# Nanobody vs. an ASCH/PUA domain: what each substitution did at the interface

The target is an ASCH/PUA domain-containing protein from Eubacteriales, and the binder is a nanobody, numbered sequentially along the chain.

Target sequence: MVHELKILPEYFLAVIEGRKKFEIRKYDRDYQLGDVLFLKEWDREYTGSAVICEITYILHGGNYGLEKGYCILSIDVKMIGCVDISSKEDKTFIKKEDFEKAWNRWGRMI

Starting nanobody: QVQLQESGGGLVQPGGSLRLSCAASGTTSSFNAMGWYRQAPGKERELVASIISNGRTRYAESVEGRFTISRDNVKNTLYLQMNSLKPEDTAMYYCRDYLSRSWGQGTQVTVSS

Everything below, structures and outcomes alike, was computed from predicted complexes and judged at the binding interface; nothing was measured.

## CDR3 beside I16 and E17

Round 1 tried Y98I with R101Q. What these two do, basically, is cut predicted binding sharply, so the starting design stayed the running best. In that design, binder Y98 packed against I16 and E17 of the target, and the R101 side chain hydrogen-bonded to the backbone of I16. With the changes in, the model couldn't settle on a placement for the variant. Isoleucine is smaller than tyrosine and has no aromatic ring, which may have weakened the packing, but this round can't separate the two substitutions.

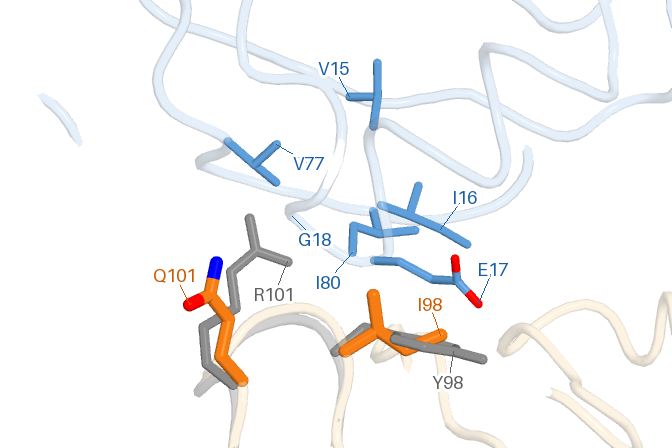
Y98I and R101Q, with the variant laid onto the earlier design's pose: old side chains gray, new ones orange, and target residues including I16, E17 and I80 blue. In every panel, a dashed line is a polar contact in that particular model; the text counts only contacts that most of the models share.

## CDR2 from C82 to E41

Round 2 paired R56H in CDR2 with R96K in CDR3. Given R56H and R96K, the variant is expected to surpass the running best in binding the target, and both were carried forward. R56 had hydrogen-bonded to the backbone of T47 and packed on C82. H56 kept C82, added packing on G48, and swapped the T47 bond for one to S49. K96 held the same hydrogen bond to the backbone of E17 that R96 had made. The visible change is therefore at 56, where a smaller, still polar side chain seems to suit the surface, though R96K can't be ruled out as a contributor.

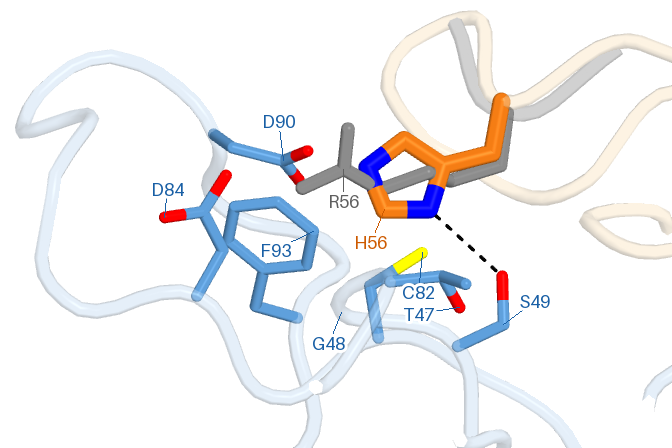
R56H, shown with target residues T47, G48, S49 and C82.

Round 3 put N32S in CDR1 and S53A in CDR2. Affinity annotation (N32S, S53A): a predicted decline from the running best, which stayed in place. The N32 side chain had bonded to the backbone of I80; S32 was left with only a backbone-to-backbone bond to that residue. S53 had packed on T92, and A53 had no lasting contact with the target. Both new side chains are smaller than the old ones, so lost reach is a plausible reason, with the blame unassigned.

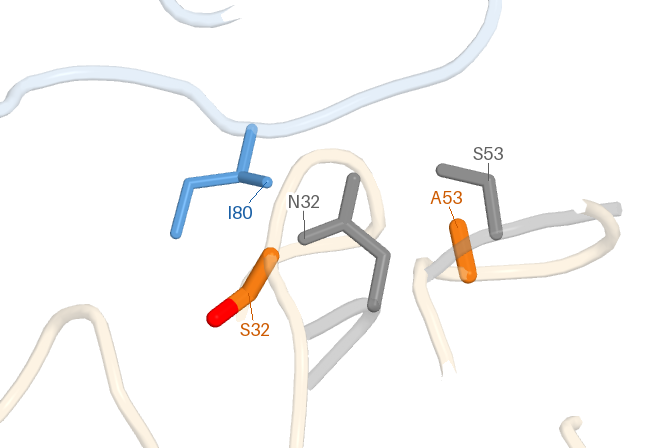
N32S and S53A, with the old binder laid onto the new pose and target residue I80 drawn.

Round 4 combined R58Y in CDR2 with R101Q in CDR3. R58Y plus R101Q, compared with the running best, is predicted to enhance affinity for the target, and the pair was carried forward. R58 had packed on F12 and formed a salt bridge with E41. Y58 gave up the salt bridge but hydrogen-bonded to E41 and S49 and packed on F12, L13 and E41. Q101 bonded to the backbone of E17, where R101 had used I16, and binder F31 picked up packing on I94. An aromatic side chain with a polar group probably suits this mixed patch, but the pair was only tested together. R101Q was also part of round 1's large drop, so its company evidently matters.

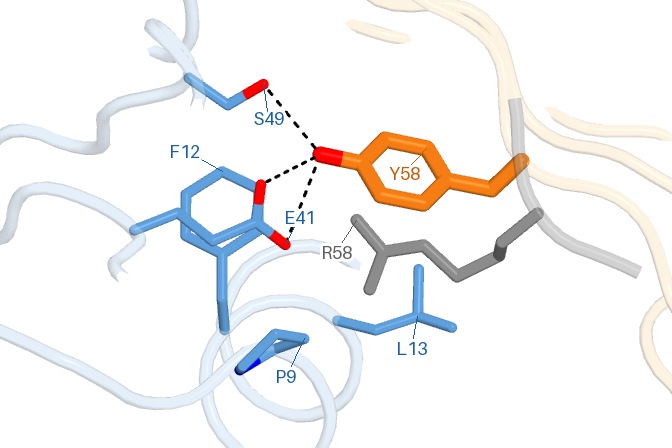
R58Y, shown with target residues F12, L13, E41 and S49.

## CDR1 and CDR3 over the V77–I80 strand

Round 5 brought T28Y in CDR1 and L99F in CDR3. What T28Y and L99F do, basically, is reduce predicted binding by a wide margin; the running best was kept. T28 had no steady contact, and Y28 came only marginally close to I110. L99 had packed on V77, K78 and I80, whereas F99 sat on K78 and M79. The whole pose shifted too: H56 and N32 gained hydrogen bonds to the backbones of T47 and I80, but F31 lost its packing on M79 and I94 and its backbone bond to I80. A bulkier ring at 99 may not fit the old arrangement, though T28Y came along with it.

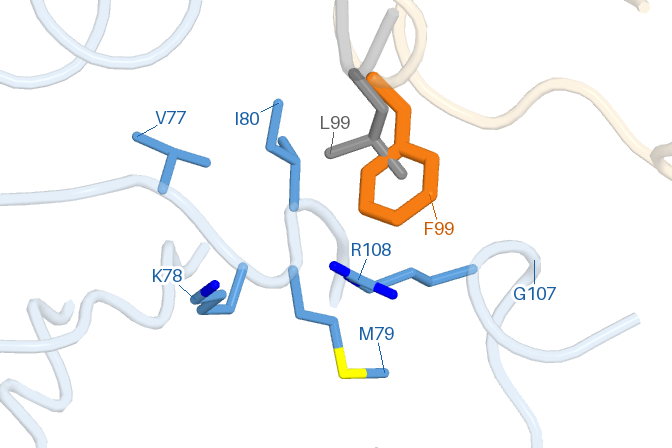
L99F, shown with target residues V77, K78, M79 and I80.

Round 6 was F31Y in CDR1 with N54V in CDR2. Given F31Y and N54V, the variant is expected to fall short of the running best in binding the target, so neither was kept. F31 had been packed among M79, I94, F99 and A102 of the target, with a backbone bond to I80; Y31 had no steady contact at all. N54 had packed on C82, T92 and F93, and V54 lost all of that as well. Tyrosine's added polar group may be unwelcome in F31's largely hydrophobic surroundings, but the loss at 54 is tangled up with it.

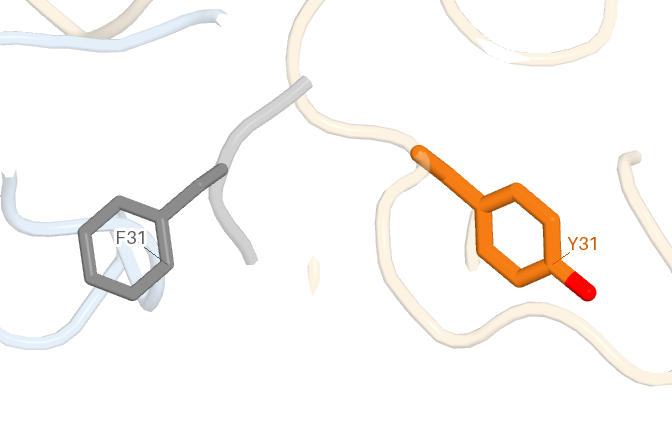
F31Y, with the old binder laid onto the new pose and no target residue close enough to be drawn.

Round 7 tested A33E in CDR1 and S50V in CDR2. Affinity annotation (A33E, S50V): a steep predicted decline from the running best, which carried on unchanged. A33 had packed on I80, while S50 only just reached L13. The variant got no reliable placement, so there are no new contacts to read. Putting a larger, charged side chain against hydrophobic I80 is a likely problem, although S50V was never tested apart from it.

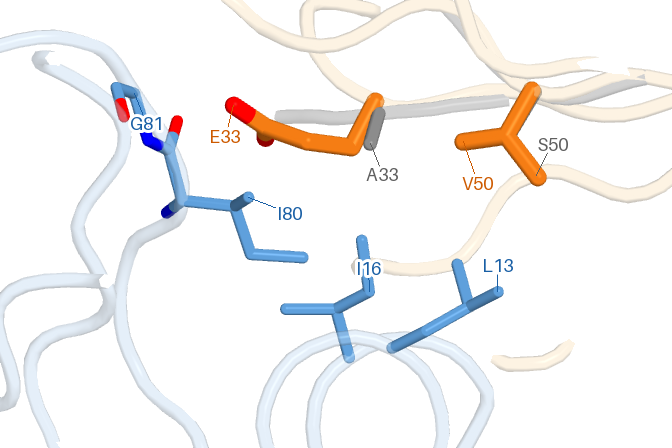
A33E and S50V, with the variant laid onto the earlier design's pose and target residues L13, I16, I80 and G81 drawn.

## The polar side of CDR3 at E17

Round 8 changed CDR3 twice, with K96R and Q101N. Together, compared with the running best, they are predicted to reduce affinity for the target, and the running best held. R96 kept the hydrogen bond to the backbone of E17 that K96 had made. Q101 had bonded to that same backbone, but N101 had no steady contact. Asparagine is one carbon shorter than glutamine, so it may simply not reach, though K96R could also have contributed.

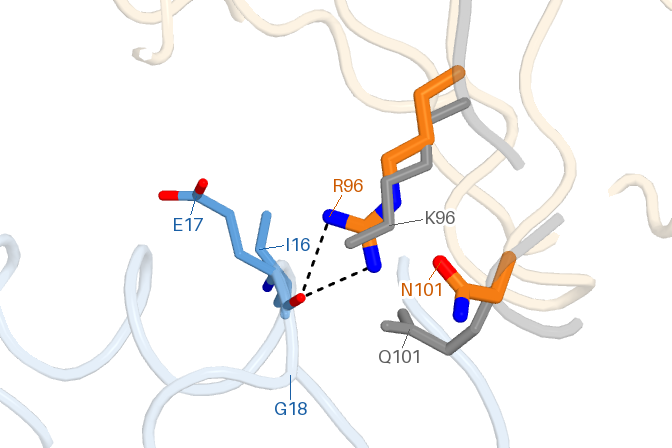
K96R and Q101N, shown with target residues I16, E17 and G18.

Round 9 repeated K96R, this time with T27R in CDR1. What T27R and K96R do, basically, is lower predicted binding a great deal, leaving the running best where it was. Position 27 had no steady contact before or after, and R96 again made the bond to the backbone of E17. The listed contacts don't explain a drop this large, so the reason stays open.

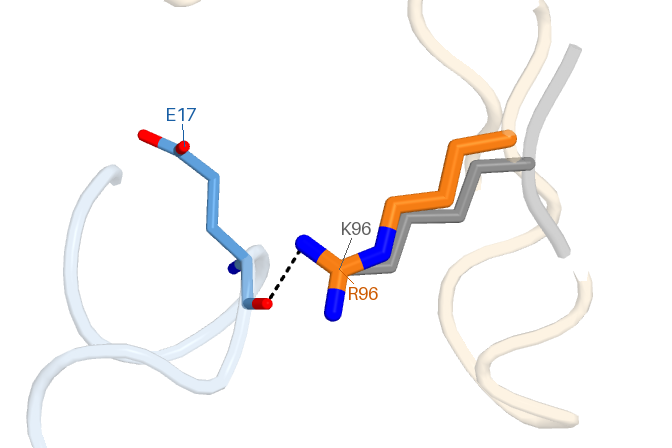
K96R, shown with target residue E17.

## The hydrophobic middle and the CDR2 edge

Round 10 replaced F31 and L99 together, as F31L and L99I. Given F31L and L99I, the variant is expected to fall far short of the running best in binding the target, and it was dropped. L31 kept none of F31's contacts with M79, I94, F99 and A102. I99 packed on M79 and I80, giving up V77 and K78. Elsewhere, N32 lost its backbone bond to I80, I52 its packing on G81, and Y58 its bond to S49. Losing the aromatic ring at 31 is a reasonable suspect, but the two changes can't be pulled apart.

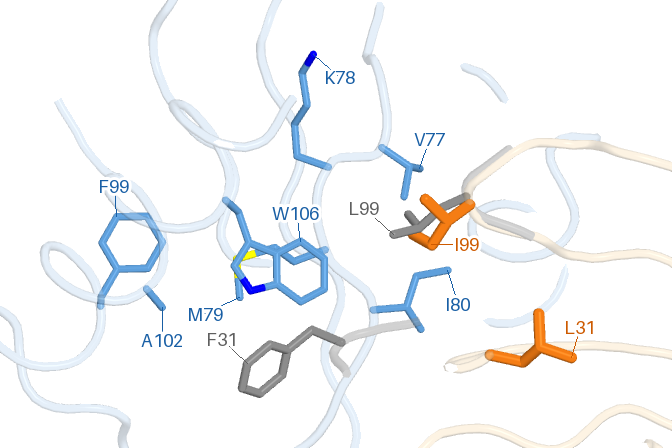
L99I and F31L, shown with target residues V77, K78, M79, I80, F99 and A102.

Round 11 had T27Y in CDR1 and H56L in CDR2. Affinity annotation (T27Y, H56L): a large predicted decline from the running best, which stood. T27 touched nothing steadily, whereas H56 hydrogen-bonded to S49 and packed on C82. The variant's placement was too uncertain to give new contacts. Leucine can't make a side-chain hydrogen bond, so the loss of the S49 bond may be part of the story, with T27Y as a confounder.

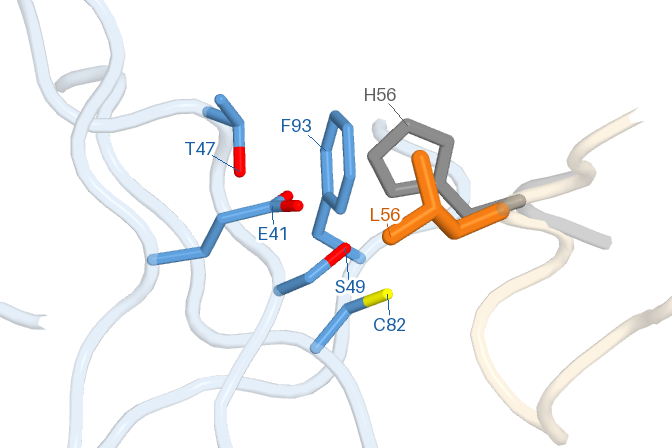
H56L, with the variant laid onto the earlier design's pose and target residues T47, S49 and C82 among those drawn.

Round 12 joined I52V in CDR2 to K96W in CDR3. The pair, compared with the running best, is predicted to reduce affinity for the target severely, so the running best remained. I52 had packed on F12, I80 and G81, and K96 had bonded to the backbone of E17. Again the model offered no placement worth trusting. Valine is a little smaller than isoleucine, but tryptophan for lysine is the more drastic swap, since it removes the positive charge and adds a lot of bulk. Which one did the damage is unknown.

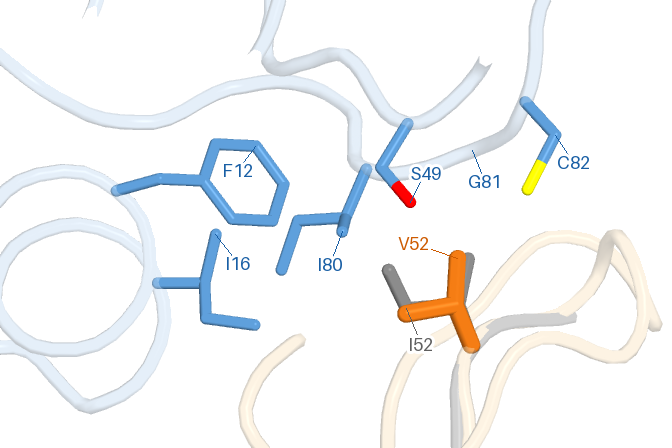
I52V, with the variant laid onto the earlier design's pose and target residues F12, I80, G81 and C82 among those drawn.

## CDR2 between F12 and E41

Round 13 altered two CDR2 positions, with I52Y and Y58K. What I52Y and Y58K do, basically, is weaken predicted binding heavily, and the running best was retained. Y52 still packed on F12 but traded I80 and G81 for I16 and S49. K58 made a salt bridge with E41 and lost Y58's packing on F12 and L13, along with its bond to S49. F31 and N32 lost their backbone bonds to I80, while Q101 gained one to the backbone of I16. Opposite charge at E41 apparently didn't make up for the lost packing.

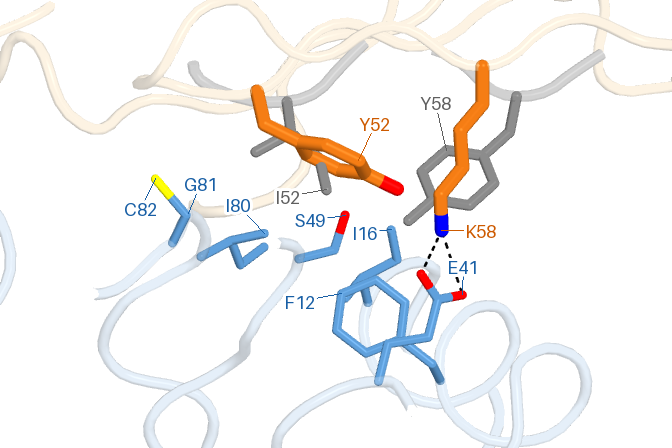
I52Y and Y58K, shown with target residues F12, I16, E41, S49 and I80.

Round 14 introduced S29D in CDR1 and S50R in CDR2. Given S29D and S50R, the variant is expected to fall short of the running best in binding the target, so it went no further. Position 29 had no steady contact either way. R50 formed a new salt bridge with E41, and S53 gained contacts with C82. The pose shifted, however, and F31 lost its packing on M79 and I94 and its backbone bond to I80. The new charge pair may have come at the expense of the hydrophobic contacts.

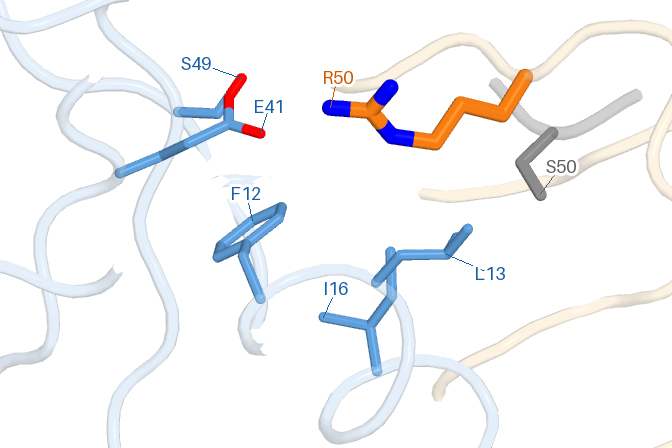
S50R, shown with target residues F12, L13, I16, E41 and S49.

## CDR1 and CDR3, from I94 across to E17

Round 15 paired F31Y with L99F. Affinity annotation (F31Y, L99F): a marked predicted decline from the running best, which was left alone. Y31 held on to M79 but lost I94, F99 and A102 of the target, plus the backbone bond to I80. Binder F99 packed on K78 and M79, as in round 5, without V77 or I80. Tyrosine's extra polarity at 31 and phenylalanine's size at 99 are both plausible reasons, and the round doesn't choose between them.

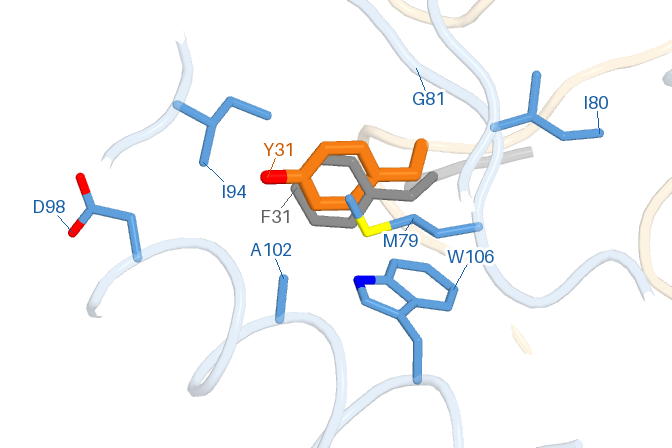
F31Y, shown with target residues M79, I80, I94 and A102 among those drawn.

Round 16 set A33V in CDR1 beside Y98R in CDR3. A33V with Y98R, compared with the running best, is predicted to reduce affinity for the target dramatically, so neither was adopted. A33 had packed on I80, and Y98 on I16 and E17. No dependable placement came out for the variant. Arginine could in principle attract E17, but it has no aromatic ring to pack on I16; the extra bulk of A33V is an alternative explanation.

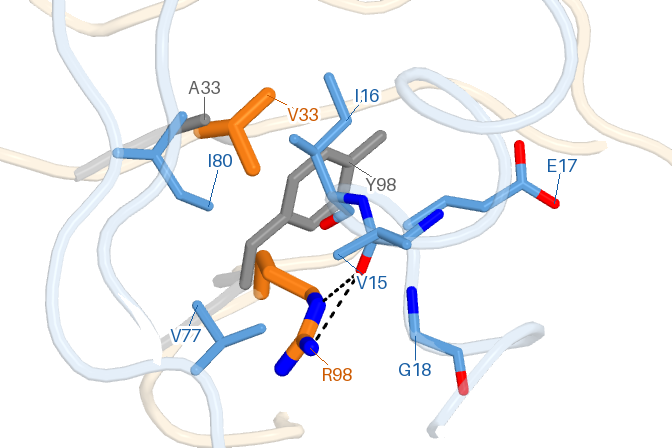
Y98R and A33V, shown with target residues I16, E17, V77 and I80 among those drawn.

The overall best is therefore the round 4 design, the start plus R56H, R58Y, R96K and R101Q. It is predicted to bind far better than the start, with only moderate confidence in its modelled interface.

Final nanobody: QVQLQESGGGLVQPGGSLRLSCAASGTTSSFNAMGWYRQAPGKERELVASIISNGHTYYAESVEGRFTISRDNVKNTLYLQMNSLKPEDTAMYYCKDYLSQSWGQGTQVTVSS

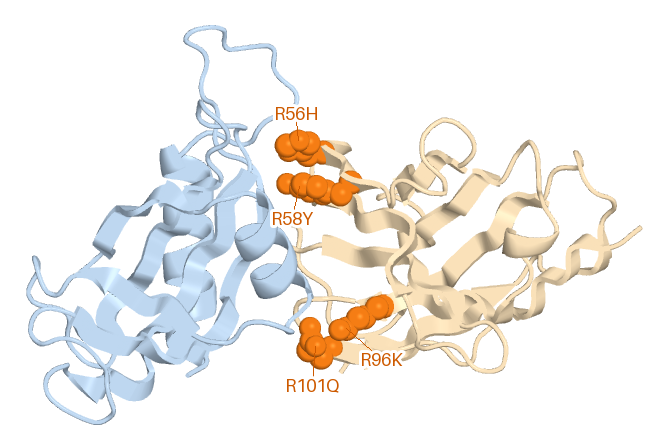
The whole final complex, with the target pale blue, the binder pale orange, and the side chains that differ from the start as orange spheres.

## What this target wants from a binder

The predictions favor a hydrophobic center with polar contacts around it. Every round changed two positions, so these are leanings rather than proofs.

At 31, phenylalanine looks best, sitting among M79, I94, F99 and A102; tyrosine and leucine both appeared only in losing pairs. Leucine at 99 fits over V77, K78 and I80, and neither phenylalanine nor isoleucine improved on it. Isoleucine at 52 and a small alanine at 33 serve the area around I80, and no replacement tried at either helped. At 98, an aromatic tyrosine against I16 and E17 is favored over isoleucine or arginine.

Around that center, the predictions favor side chains that combine packing with hydrogen bonds. Y58 does this at F12, L13, E41 and S49, and H56 does it at S49 and C82. K96 and Q101 both bond to the backbone of E17. Arginine at 96 can make the same bond, yet returning to it never came with a gain, and shorter asparagine at 101 lost its contact.

As for what to avoid, the predictions speak against trading packing for a salt bridge with E41, as the rounds with K58 and R50 suggest. They also give no support for filling positions 27 to 29, which had no steady contact and where every substitution sat in a losing pair. The safest reading is to protect F31, I52, Y98 and L99 first, then tune the polar edge.